The target is a bacterial YdhG-like domain-containing protein, and the sequence shown may cover only one domain of it. The binder, an antibody Fv, meets it at a site where loops, strands and helices present tyrosines and methionines alongside charged side chains and exposed backbone.

Target sequence: MPSTVEEYLESLPEDRRGIVSELRRVILDNLPEGYEEGFQYGMIGYYIPLQRYPATYNKQALSYVALASQKNHLSLYLMGVYANPGGEVEFRDRWAATGKKLDMGKSCVRFRKLEDLPLDLIAETVAGVSVDDYIARYESSRSR

Starting antibody: VH: QITLKESGPTLVKPTQTLTLTCTFSGFSLDDVLQIASWIRQPPGKALEWLASITFNDQKKYNPSLKSRLTVTKDTSKNQVVLTMTNMDPVDTATYYCARDDQFYLFYWGQGTLVTVSS VL: DIQMTQSPSSLSTSVGDRVTITCRASQDIGTYLAWYQQKPGKAPKLLIYDATRLQSGVASRFSGSGSGTDFTFTISSLQPEDVATYFCQQDDDLPWTFGQGTKLEIK

Structure prediction before any mutation:
């Protein structure tokens, strides 16, 4: 099992590595200040480091975005869509407006090639929640 | 509503291999960043963590039991499976599956009592 | 392995009383401690995480305090539905380990 982002990328077939690398670039270009990239949960993770916010329920860095290549598809996790009231609905509506098909569970967008994704919407979504706002939403969701 | 249901044998003979299945309802295993875990509780004793598996197939095992444990998942069946080899009467316990994610509550199955005896 | 020692092992008290349960870790675990409630025949339910933080949907009469090696769980005013066994758990280091439990009963 890989333990770094670079090891993970090297472990991928060339076609999957190309797709993951390009989406990684989009994420990094739009990631708000204070999030870090690393290998989390067996995939590329974008998270608030424990040094900044240690008070998570499971001792794991608070995850914001995650990206993985699966057997039959790729997965992009966009936890930020839950940070604002109505955010998931707005995200789904804006995706529909692009004319592209959306295959999404709760926070997981499934896709097979970059052309399946509205990259401008992805970039905006990644940019959409500051570290401070994300922490506030996390605390609100877990306590009163 | 999210539910977890453990299934498998309730009676196992010493030296046999135990296979337990946890079936998830209300969620697909790969829809959220979640961790599924197996935890057991011998009668009258503390809970003991056995193994965990992430939605992206990363696995961790209790080091004292690692040689006897295997955890896998089958996303198409929405199941997580625990295999424990060379069962012994001291392994008699209630076995729970559990899952958590960063925004929602931990969910535990009701547990299944597995008795190991001849 | 980090050993978790809980006290008391059992406690019998009256509705409305304040309940205090303690948990001691065999080494410094910072704030990486959780408290669970387990009713007979049921799975554990998480009440407190990160030593002091109340899990969503948990009544405000439950609280936790402490850091390092010494931790306290409190029920400010015992209710009849709080009859259960209570456990602490550390998640600072693998394997994650649990206290033996405190059985809480009403007189």
């Amino acid at each position: 099992m890989p333990s770094t982002v670079e090891e993970y990328l090297e472990s991928l077939p060339e076609d999957r590595r190309g797709i993951v690398s390009e989406l990684r670039r989009v994420i990094l270009d739009n990631l708000p200040e204070g999030y870090e990239e690393g290998f989390q949960y067996g995939m590329i993770g974008y998270y608030i480091p424990l040094q900044r916010y240690p008070a998570t329920y499971n001792k794991q860095a608070l995850s914001y975005v995650a990206l993985a290549s699966q057997k039959n598809h790729l997965s992009l996790y966009l936890m930020g869509v839950y940070a604002n009231p109505g955010g998931e609905v707005e995200f789904r509506d804006r995706w529909a407006a692009t004319g592209k098909k959306l295959d999404m569970g709760k926070s997981c967008v499934r896709f097979r090639k970059l052309e399946d994704l509205p990259l401008d919407l992805i970039a905006e979504t990644v940019a959409g929640v500051s570290v401070d706002d994300y922490i506030a939403r996390y605390e609100s969701s877990r306590s009163r | 509503q999210i539910t977890l249901k453990e299934s498998g044998p309730t009676l196992v003979k010493p030296t046999q291999t135990l296979t337990l299945t946890c079936t998830f309802s209300g969620f697909s295993l790969d829809d959220v960043l979640q961790i599924a875990s197996w935890i057991r509780q011998p009668p009258g004793k503390a809970l003991e963590w056995l193994a965990s598996i992430t939605f992206n197939d990363q696995k961790k095992y209790n080091p004292s039991l690692k040689s006897r444990l295997t955890v896998t998942k089958d996303t198409s069946k929405n199941q997580v499976v625990l295999t424990m080899t060379n069962m012994d009467p001291v392994d008699t316990a209630t076995y729970y599956c559990a899952r958590d994610d960063q925004f929602y509550l931990f969910y535990w199955g009701q547990g299944t009592l597995v008795t190991v005896s001849s | 392995d980090i050993q978790m020692t809980q006290s008391p092992s059992s406690l019998s008290t009256s509705v409305g009383d304040r309940v205090t349960i303690t948990c001691r870790a065999s080494q410094d675990i910072g704030t990486y401690l959780a408290w669970y409630q387990q009713k007979p025949g049921k799975a554990p339910k998480l009440l407190i995480y990160d030593a002091t933080r109340l899990q969503s949907g948990v009544a405000s009469r439950f609280s936790g305090s402490g850091s390092g090696t010494d931790f306290t769980f409190t029920i400010s005013s015992l209710q009849p539905e709080d009859v259960a066994t209570y456990f602490c758990q550390q998640d600072d280091d693998l394997p994650w380990t649990f206290g033996q439990g405190t059985k809480l009963e009403i007189k």

All structures and binding outcomes here are computational estimates, and none has been measured. Residues are numbered sequentially along each chain.

In the starting model, heavy-chain CDR-H1 lies along target residues Gly105 to Arg110 and reaches Tyr77, while CDR-H2 covers target Tyr41 and Met43. CDR-H3 sits between target Tyr57 and the helix bearing Tyr134 and Tyr138. The light chain meets the target loop from Ala55 to Lys59, as well as target Glu139 and Arg142.

What does heavy-chain Gln102Ile do to the starting design?

It is predicted to diminish binding. The glutamine, in CDR-H3, rests against target Tyr57, Leu62 and Ser63, and its side chain hydrogen-bonds to the Ser63 backbone and to Tyr134. Isoleucine has no amide to make those bonds, which may explain the loss, although the variant cannot be placed reliably on the target. The starting design remains the running best.

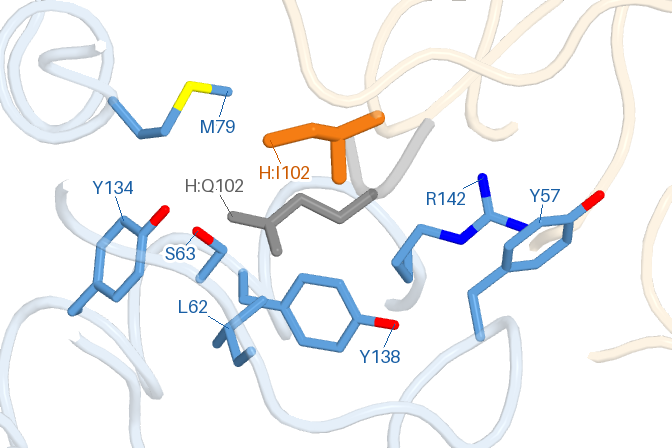
Heavy-chain Gln102Ile is shown near target Tyr57, Ser63 and Tyr134, with the old side chain in gray, the new one in orange and target residues in blue. Here and below, any dashes link polar atoms that lie close in one sampled model; the text counts only contacts that most of the models share.

How does light-chain Asp91Leu fare?

This mutation is computed to be strongly favorable. The CDR-L3 aspartate only grazes target Tyr57, Asn58 and Lys59, whereas leucine settles against Asn58. Heavy-chain Phe103 also gains contact with target Arg137 and Ser141. A likely reason is that leucine supplies packing where a poorly paired charge was costly to shield from water. The variant becomes the running best.

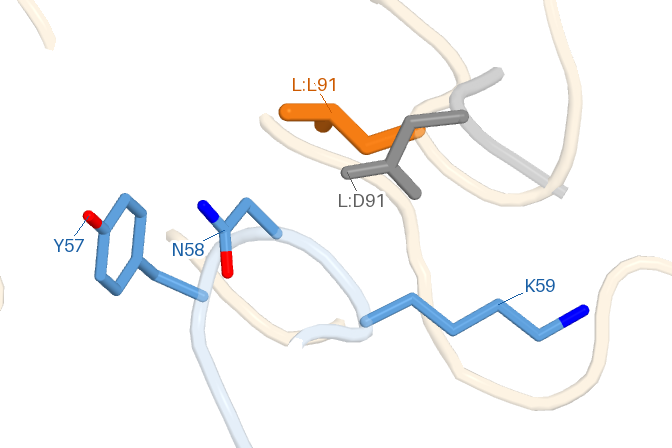
Light-chain Asp91Leu is shown beside target Tyr57, Asn58 and Lys59.

What happens with light-chain Tyr32Leu?

Predicted binding diminishes sharply. The CDR-L1 tyrosine lies against target Lys59 and hydrogen-bonds to the backbone of target Pro54. No trustworthy arrangement emerges with leucine, so it is an inference that the missing ring and hydroxyl are responsible. Tyrosine stays.

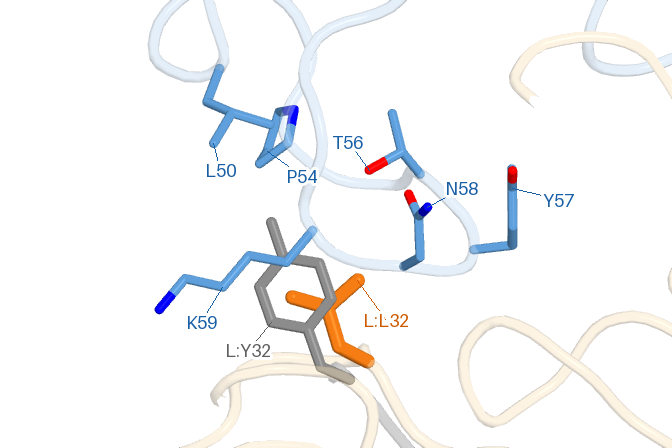
Light-chain Tyr32Leu is overlaid on the earlier design's pose, near target Pro54 and Lys59.

And heavy-chain Phe55Val, in CDR-H2?

It is predicted to boost binding and is carried forward. Phenylalanine presses against target Tyr41, Met43 and Tyr77, while valine merely brushes Met43, Gln70 and Tyr77. Heavy-chain Leu33 now contacts target Tyr41, Met43 and Ala66, giving up Met79. Removing the bulky ring may let CDR-H1 fit this patch better, even though heavy-chain Asp31 loses a backbone hydrogen bond with target Ser107 and heavy-chain Val32 leaves target Lys106.

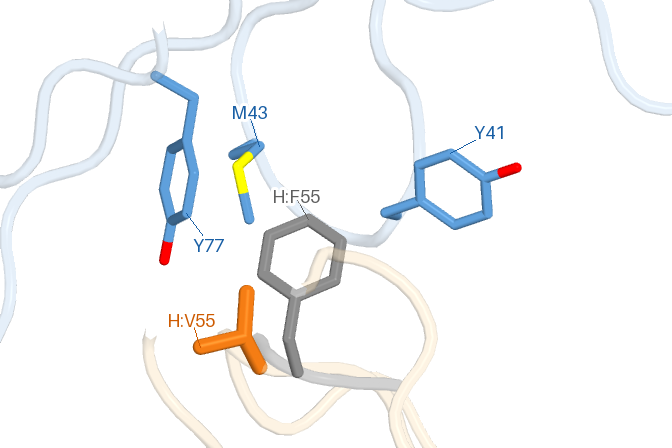
Heavy-chain Phe55Val appears with target Tyr41, Met43 and Tyr77.

What is the effect of light-chain Tyr32Arg?

The change is computed to be unfavorable, and the running best stands. Arginine keeps the contact with target Lys59 but lacks the hydrogen bond to the Pro54 backbone. That loss, perhaps compounded by a positive charge beside a lysine, is a plausible cause. Elsewhere, heavy-chain Asp100 gains a hydrogen bond to target Asn58, and heavy-chain Tyr104 loses its backbone bond to target Arg142.

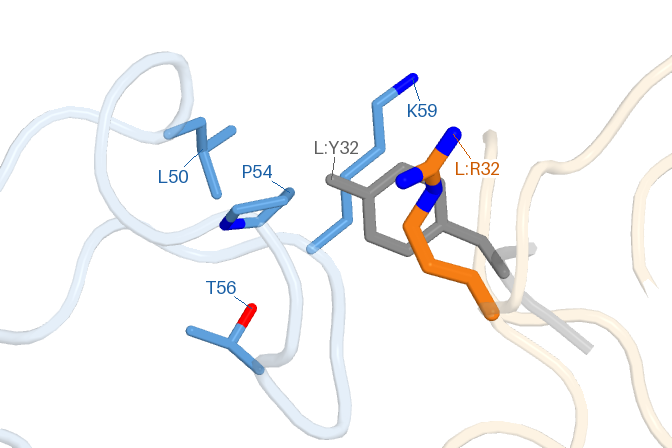
Light-chain Tyr32Arg is drawn with target Pro54, Thr56 and Lys59.

How does heavy-chain Gln102Arg compare with the running best?

It is predicted to diminish binding, so glutamine is retained. The packing against target Leu62 and Ser63 and the hydrogen bonds to Ser63 and Tyr134 give way to glancing contacts. Neighboring heavy-chain Phe103 also loses its hold on target Tyr134 and Arg137. Since both isoleucine and arginine fall short, this spot seems to suit the length and bonding pattern of a neutral amide.

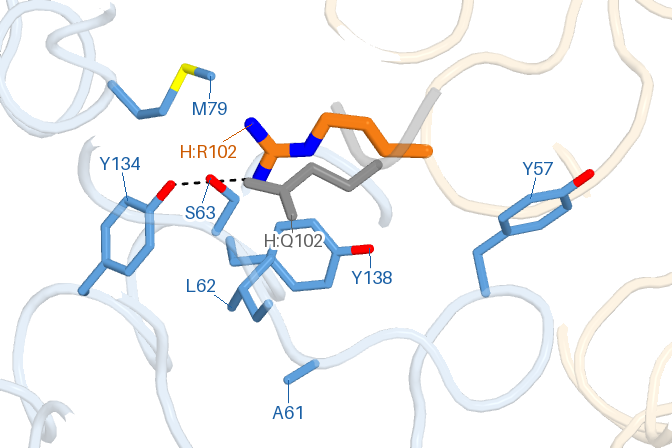
Heavy-chain Gln102Arg is shown among target Leu62, Ser63, Tyr134 and Tyr138.

What comes of heavy-chain Asp100Val + light-chain Leu91Asp?

Together they are computed to be unfavorable, and neither is kept. In CDR-H3, valine still touches target Tyr57 and adds Asn58, but the backbone hydrogen bond to Tyr57 disappears. The light-chain aspartate gives up leucine's packing against target Asn58 and only skims Lys59. The earlier result at light-chain position 91 makes that reversal a suspect, but the valine's own effect cannot be separated.

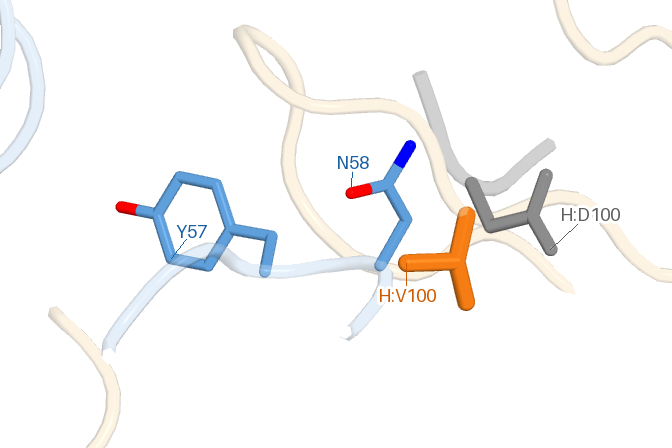
Heavy-chain Asp100Val is shown next to target Tyr57 and Asn58.

What about light-chain Arg53Val?

Predicted binding is essentially unchanged. The CDR-L2 arginine forms a salt bridge with target Glu139, while valine has no lasting contact with the target. The bridge may be worth little, as is common where water competes for charges. New contacts could also offset its loss, including a hydrogen bond from light-chain Tyr36 to target Tyr57. The running best keeps its arginine.

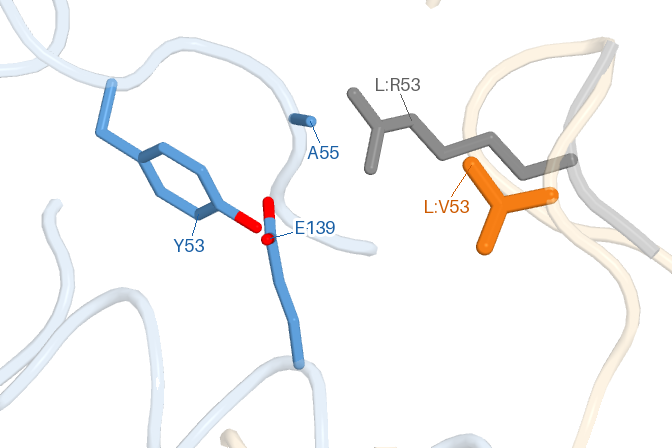
Light-chain Arg53Val appears with target Tyr53, Ala55 and Glu139.

How does the design respond to heavy-chain Leu33Pro?

A boost in binding is predicted, making this the running best. Proline preserves leucine's contacts with target Tyr41, Met43 and Tyr77, though not Ala66. Nearby, heavy-chain Phe27 picks up target Lys106, and the heavy-chain Asp31 backbone gains a hydrogen bond to target Ser107. Because its ring restricts the backbone, proline may steady CDR-H1 while still offering a nonpolar surface.

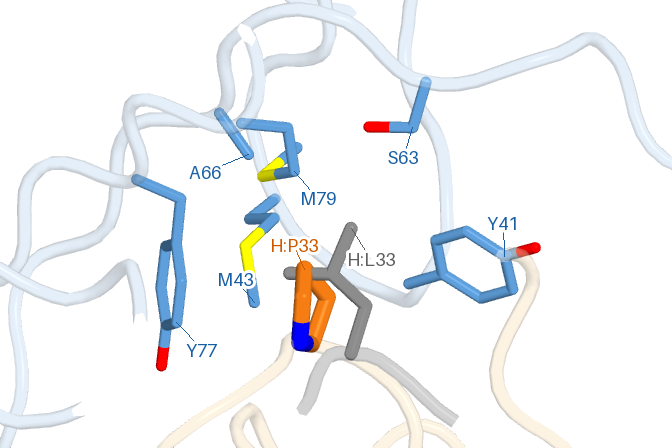
Heavy-chain Leu33Pro is drawn among target Tyr41, Met43, Ala66 and Tyr77.

What does heavy-chain Pro33Ser do at the same position?

Serine is computed to be unfavorable, so proline stays. The packing against target Tyr41, Met43 and Tyr77 fades to a light touch. Heavy-chain Gln34 also loses target Tyr41, and heavy-chain Phe27 loses target Lys106. A small polar side chain probably covers this aromatic and methionine surface less well than proline or leucine.

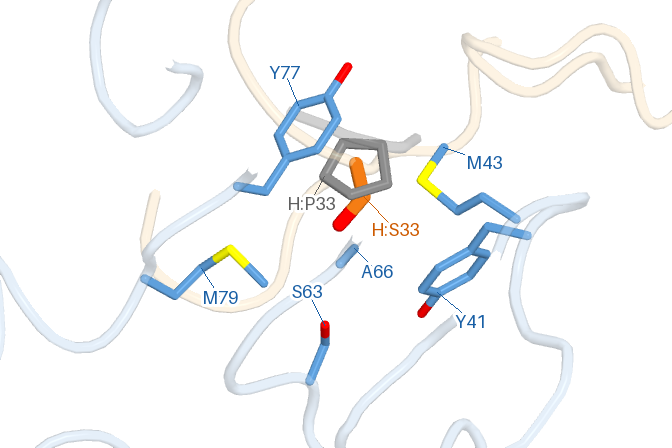
Heavy-chain Pro33Ser is shown with target Tyr41, Met43 and Tyr77.

Where does light-chain Leu91Gly leave the design?

It is predicted to diminish binding greatly and is set aside. In the running best, leucine nestles against target Tyr57 and Asn58. The glycine variant yields no dependable bound structure, but removing the side chain would plausibly leave a gap and loosen the loop. Taken with the aspartate results, this suggests a need for nonpolar bulk as well as the absence of charge.

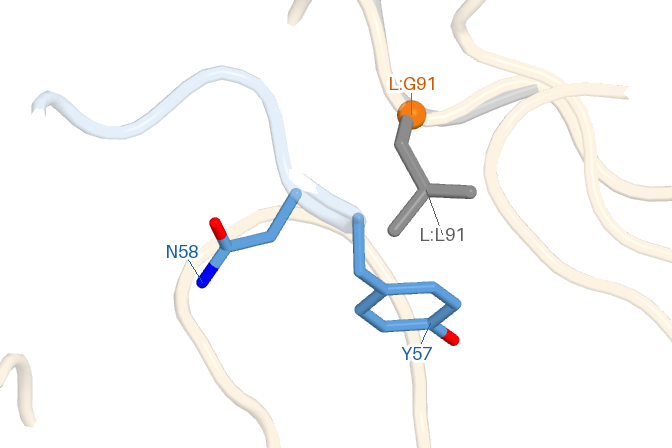
Light-chain Leu91Gly is superimposed on the earlier design's pose, beside target Tyr57 and Asn58.

How does light-chain Tyr32Phe turn out?

The mutation is computed to be unfavorable, and tyrosine is kept. Phenylalanine still lies against target Lys59 but cannot hydrogen-bond to the Pro54 backbone. Heavy-chain Phe27 also loses contact with target Lys106. Only the hydroxyl has been removed, so this comparison is the clearest sign that its bond matters.

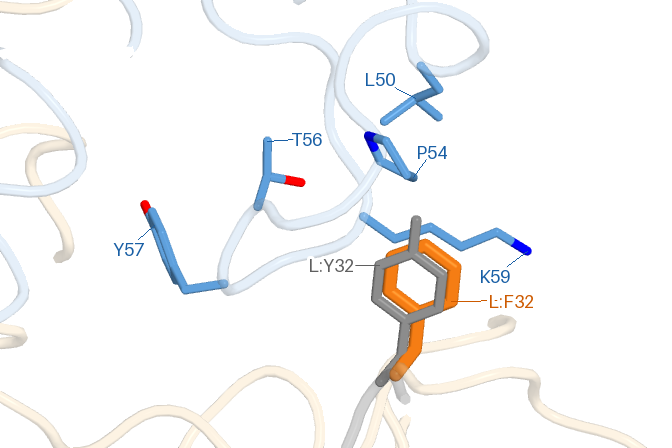
Light-chain Tyr32Phe appears near target Pro54, Tyr57 and Lys59.

What follows from heavy-chain Phe27Leu + Phe103Gly?

The pair is computed to be highly unfavorable and is not adopted. Beforehand, heavy-chain Phe27 touches target Lys106, and heavy-chain Phe103 leans on the target helix at Tyr134, Arg137 and Tyr138. The variant's placement is too uncertain to assign new contacts. Stripping a large ring from the helix could well be costly, but neither mutation is tested alone.

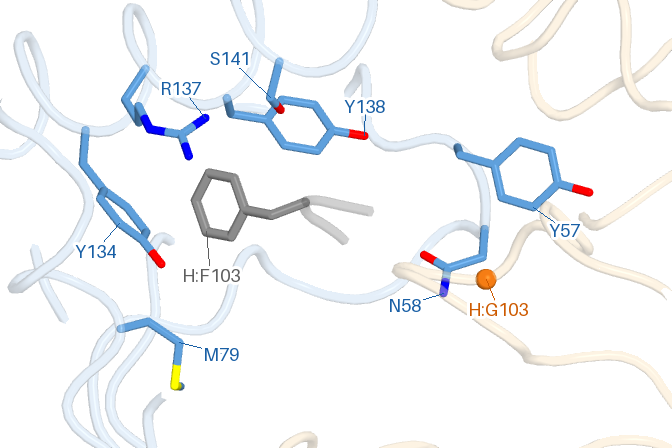
Heavy-chain Phe103Gly is laid onto the earlier design's pose, near target Tyr134, Arg137 and Tyr138.

What is the result of heavy-chain Tyr104Glu + light-chain Gln89Tyr?

This combination is predicted to boost binding, and both mutations join the running best. The heavy-chain tyrosine's backbone hydrogen-bonds to target Arg142, which glutamate scarcely reaches. The light-chain glutamine grazes target Tyr57, and its replacement makes no persistent target contact. These local changes do not explain the gain, and neither mutation can be credited alone. Farther away, heavy-chain Asp31 gains backbone pairing with target Ser107 and Cys108, while heavy-chain Ile35 replaces heavy-chain Gln34 and Gln58 against target Tyr41.

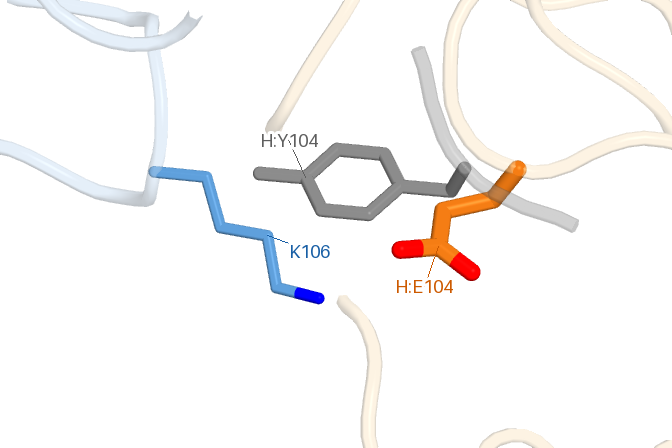
Heavy-chain Tyr104Glu is shown with target Lys106.

Which design ranks highest overall?

It carries heavy-chain Leu33Pro + Phe55Val + Tyr104Glu and light-chain Gln89Tyr + Asp91Leu. Its interface is modelled with confidence, and its predicted binding is far better than that of the start.

Final antibody: VH: QITLKESGPTLVKPTQTLTLTCTFSGFSLDDVPQIASWIRQPPGKALEWLASITVNDQKKYNPSLKSRLTVTKDTSKNQVVLTMTNMDPVDTATYYCARDDQFELFYWGQGTLVTVSS VL: DIQMTQSPSSLSTSVGDRVTITCRASQDIGTYLAWYQQKPGKAPKLLIYDATRLQSGVASRFSGSGSGTDFTFTISSLQPEDVATYFCYQLDDLPWTFGQGTKLEIK

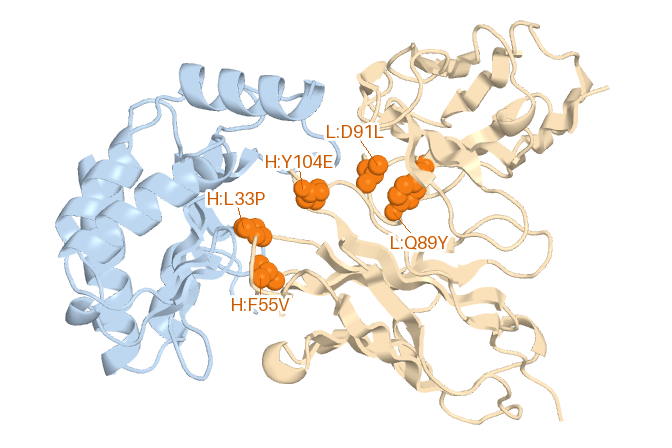
The whole final complex shows the target in pale blue and the antibody in pale orange, with side chains that differ from the start as orange spheres.

What does this target want from a binder?

Along the target loop from Pro54 to Lys59, the predictions favor nonpolar bulk at light-chain position 91, with leucine well ahead of aspartate or glycine. They also favor tyrosine at light-chain position 32, where it combines packing with a hydrogen bond to the target backbone. In CDR-H3 they prefer the neutral amide of heavy-chain Gln102, bonded to target Ser63 and Tyr134. Beside it, heavy-chain Phe103 ends up against target Met79, Tyr82, Ala83 and Tyr138, and its ring looks worth keeping, though it is changed only as part of a pair.

Over target Tyr41, Met43 and Tyr77, the predictions favor compact nonpolar residues, namely heavy-chain Pro33 and Val55. The final model also pairs heavy-chain Asp30 and Asp31 with target Arg110, and light-chain Asp92 with target Lys59, but no variant tests those salt bridges. The bridge from light-chain Arg53 appears dispensable, and heavy-chain Glu104 and light-chain Tyr89 are supported only together.

The predictions argue against emptying light-chain position 91 or making it acidic, trading light-chain Tyr32 for leucine, arginine or phenylalanine, putting isoleucine or arginine at heavy-chain position 102, and placing a small polar residue at heavy-chain position 33.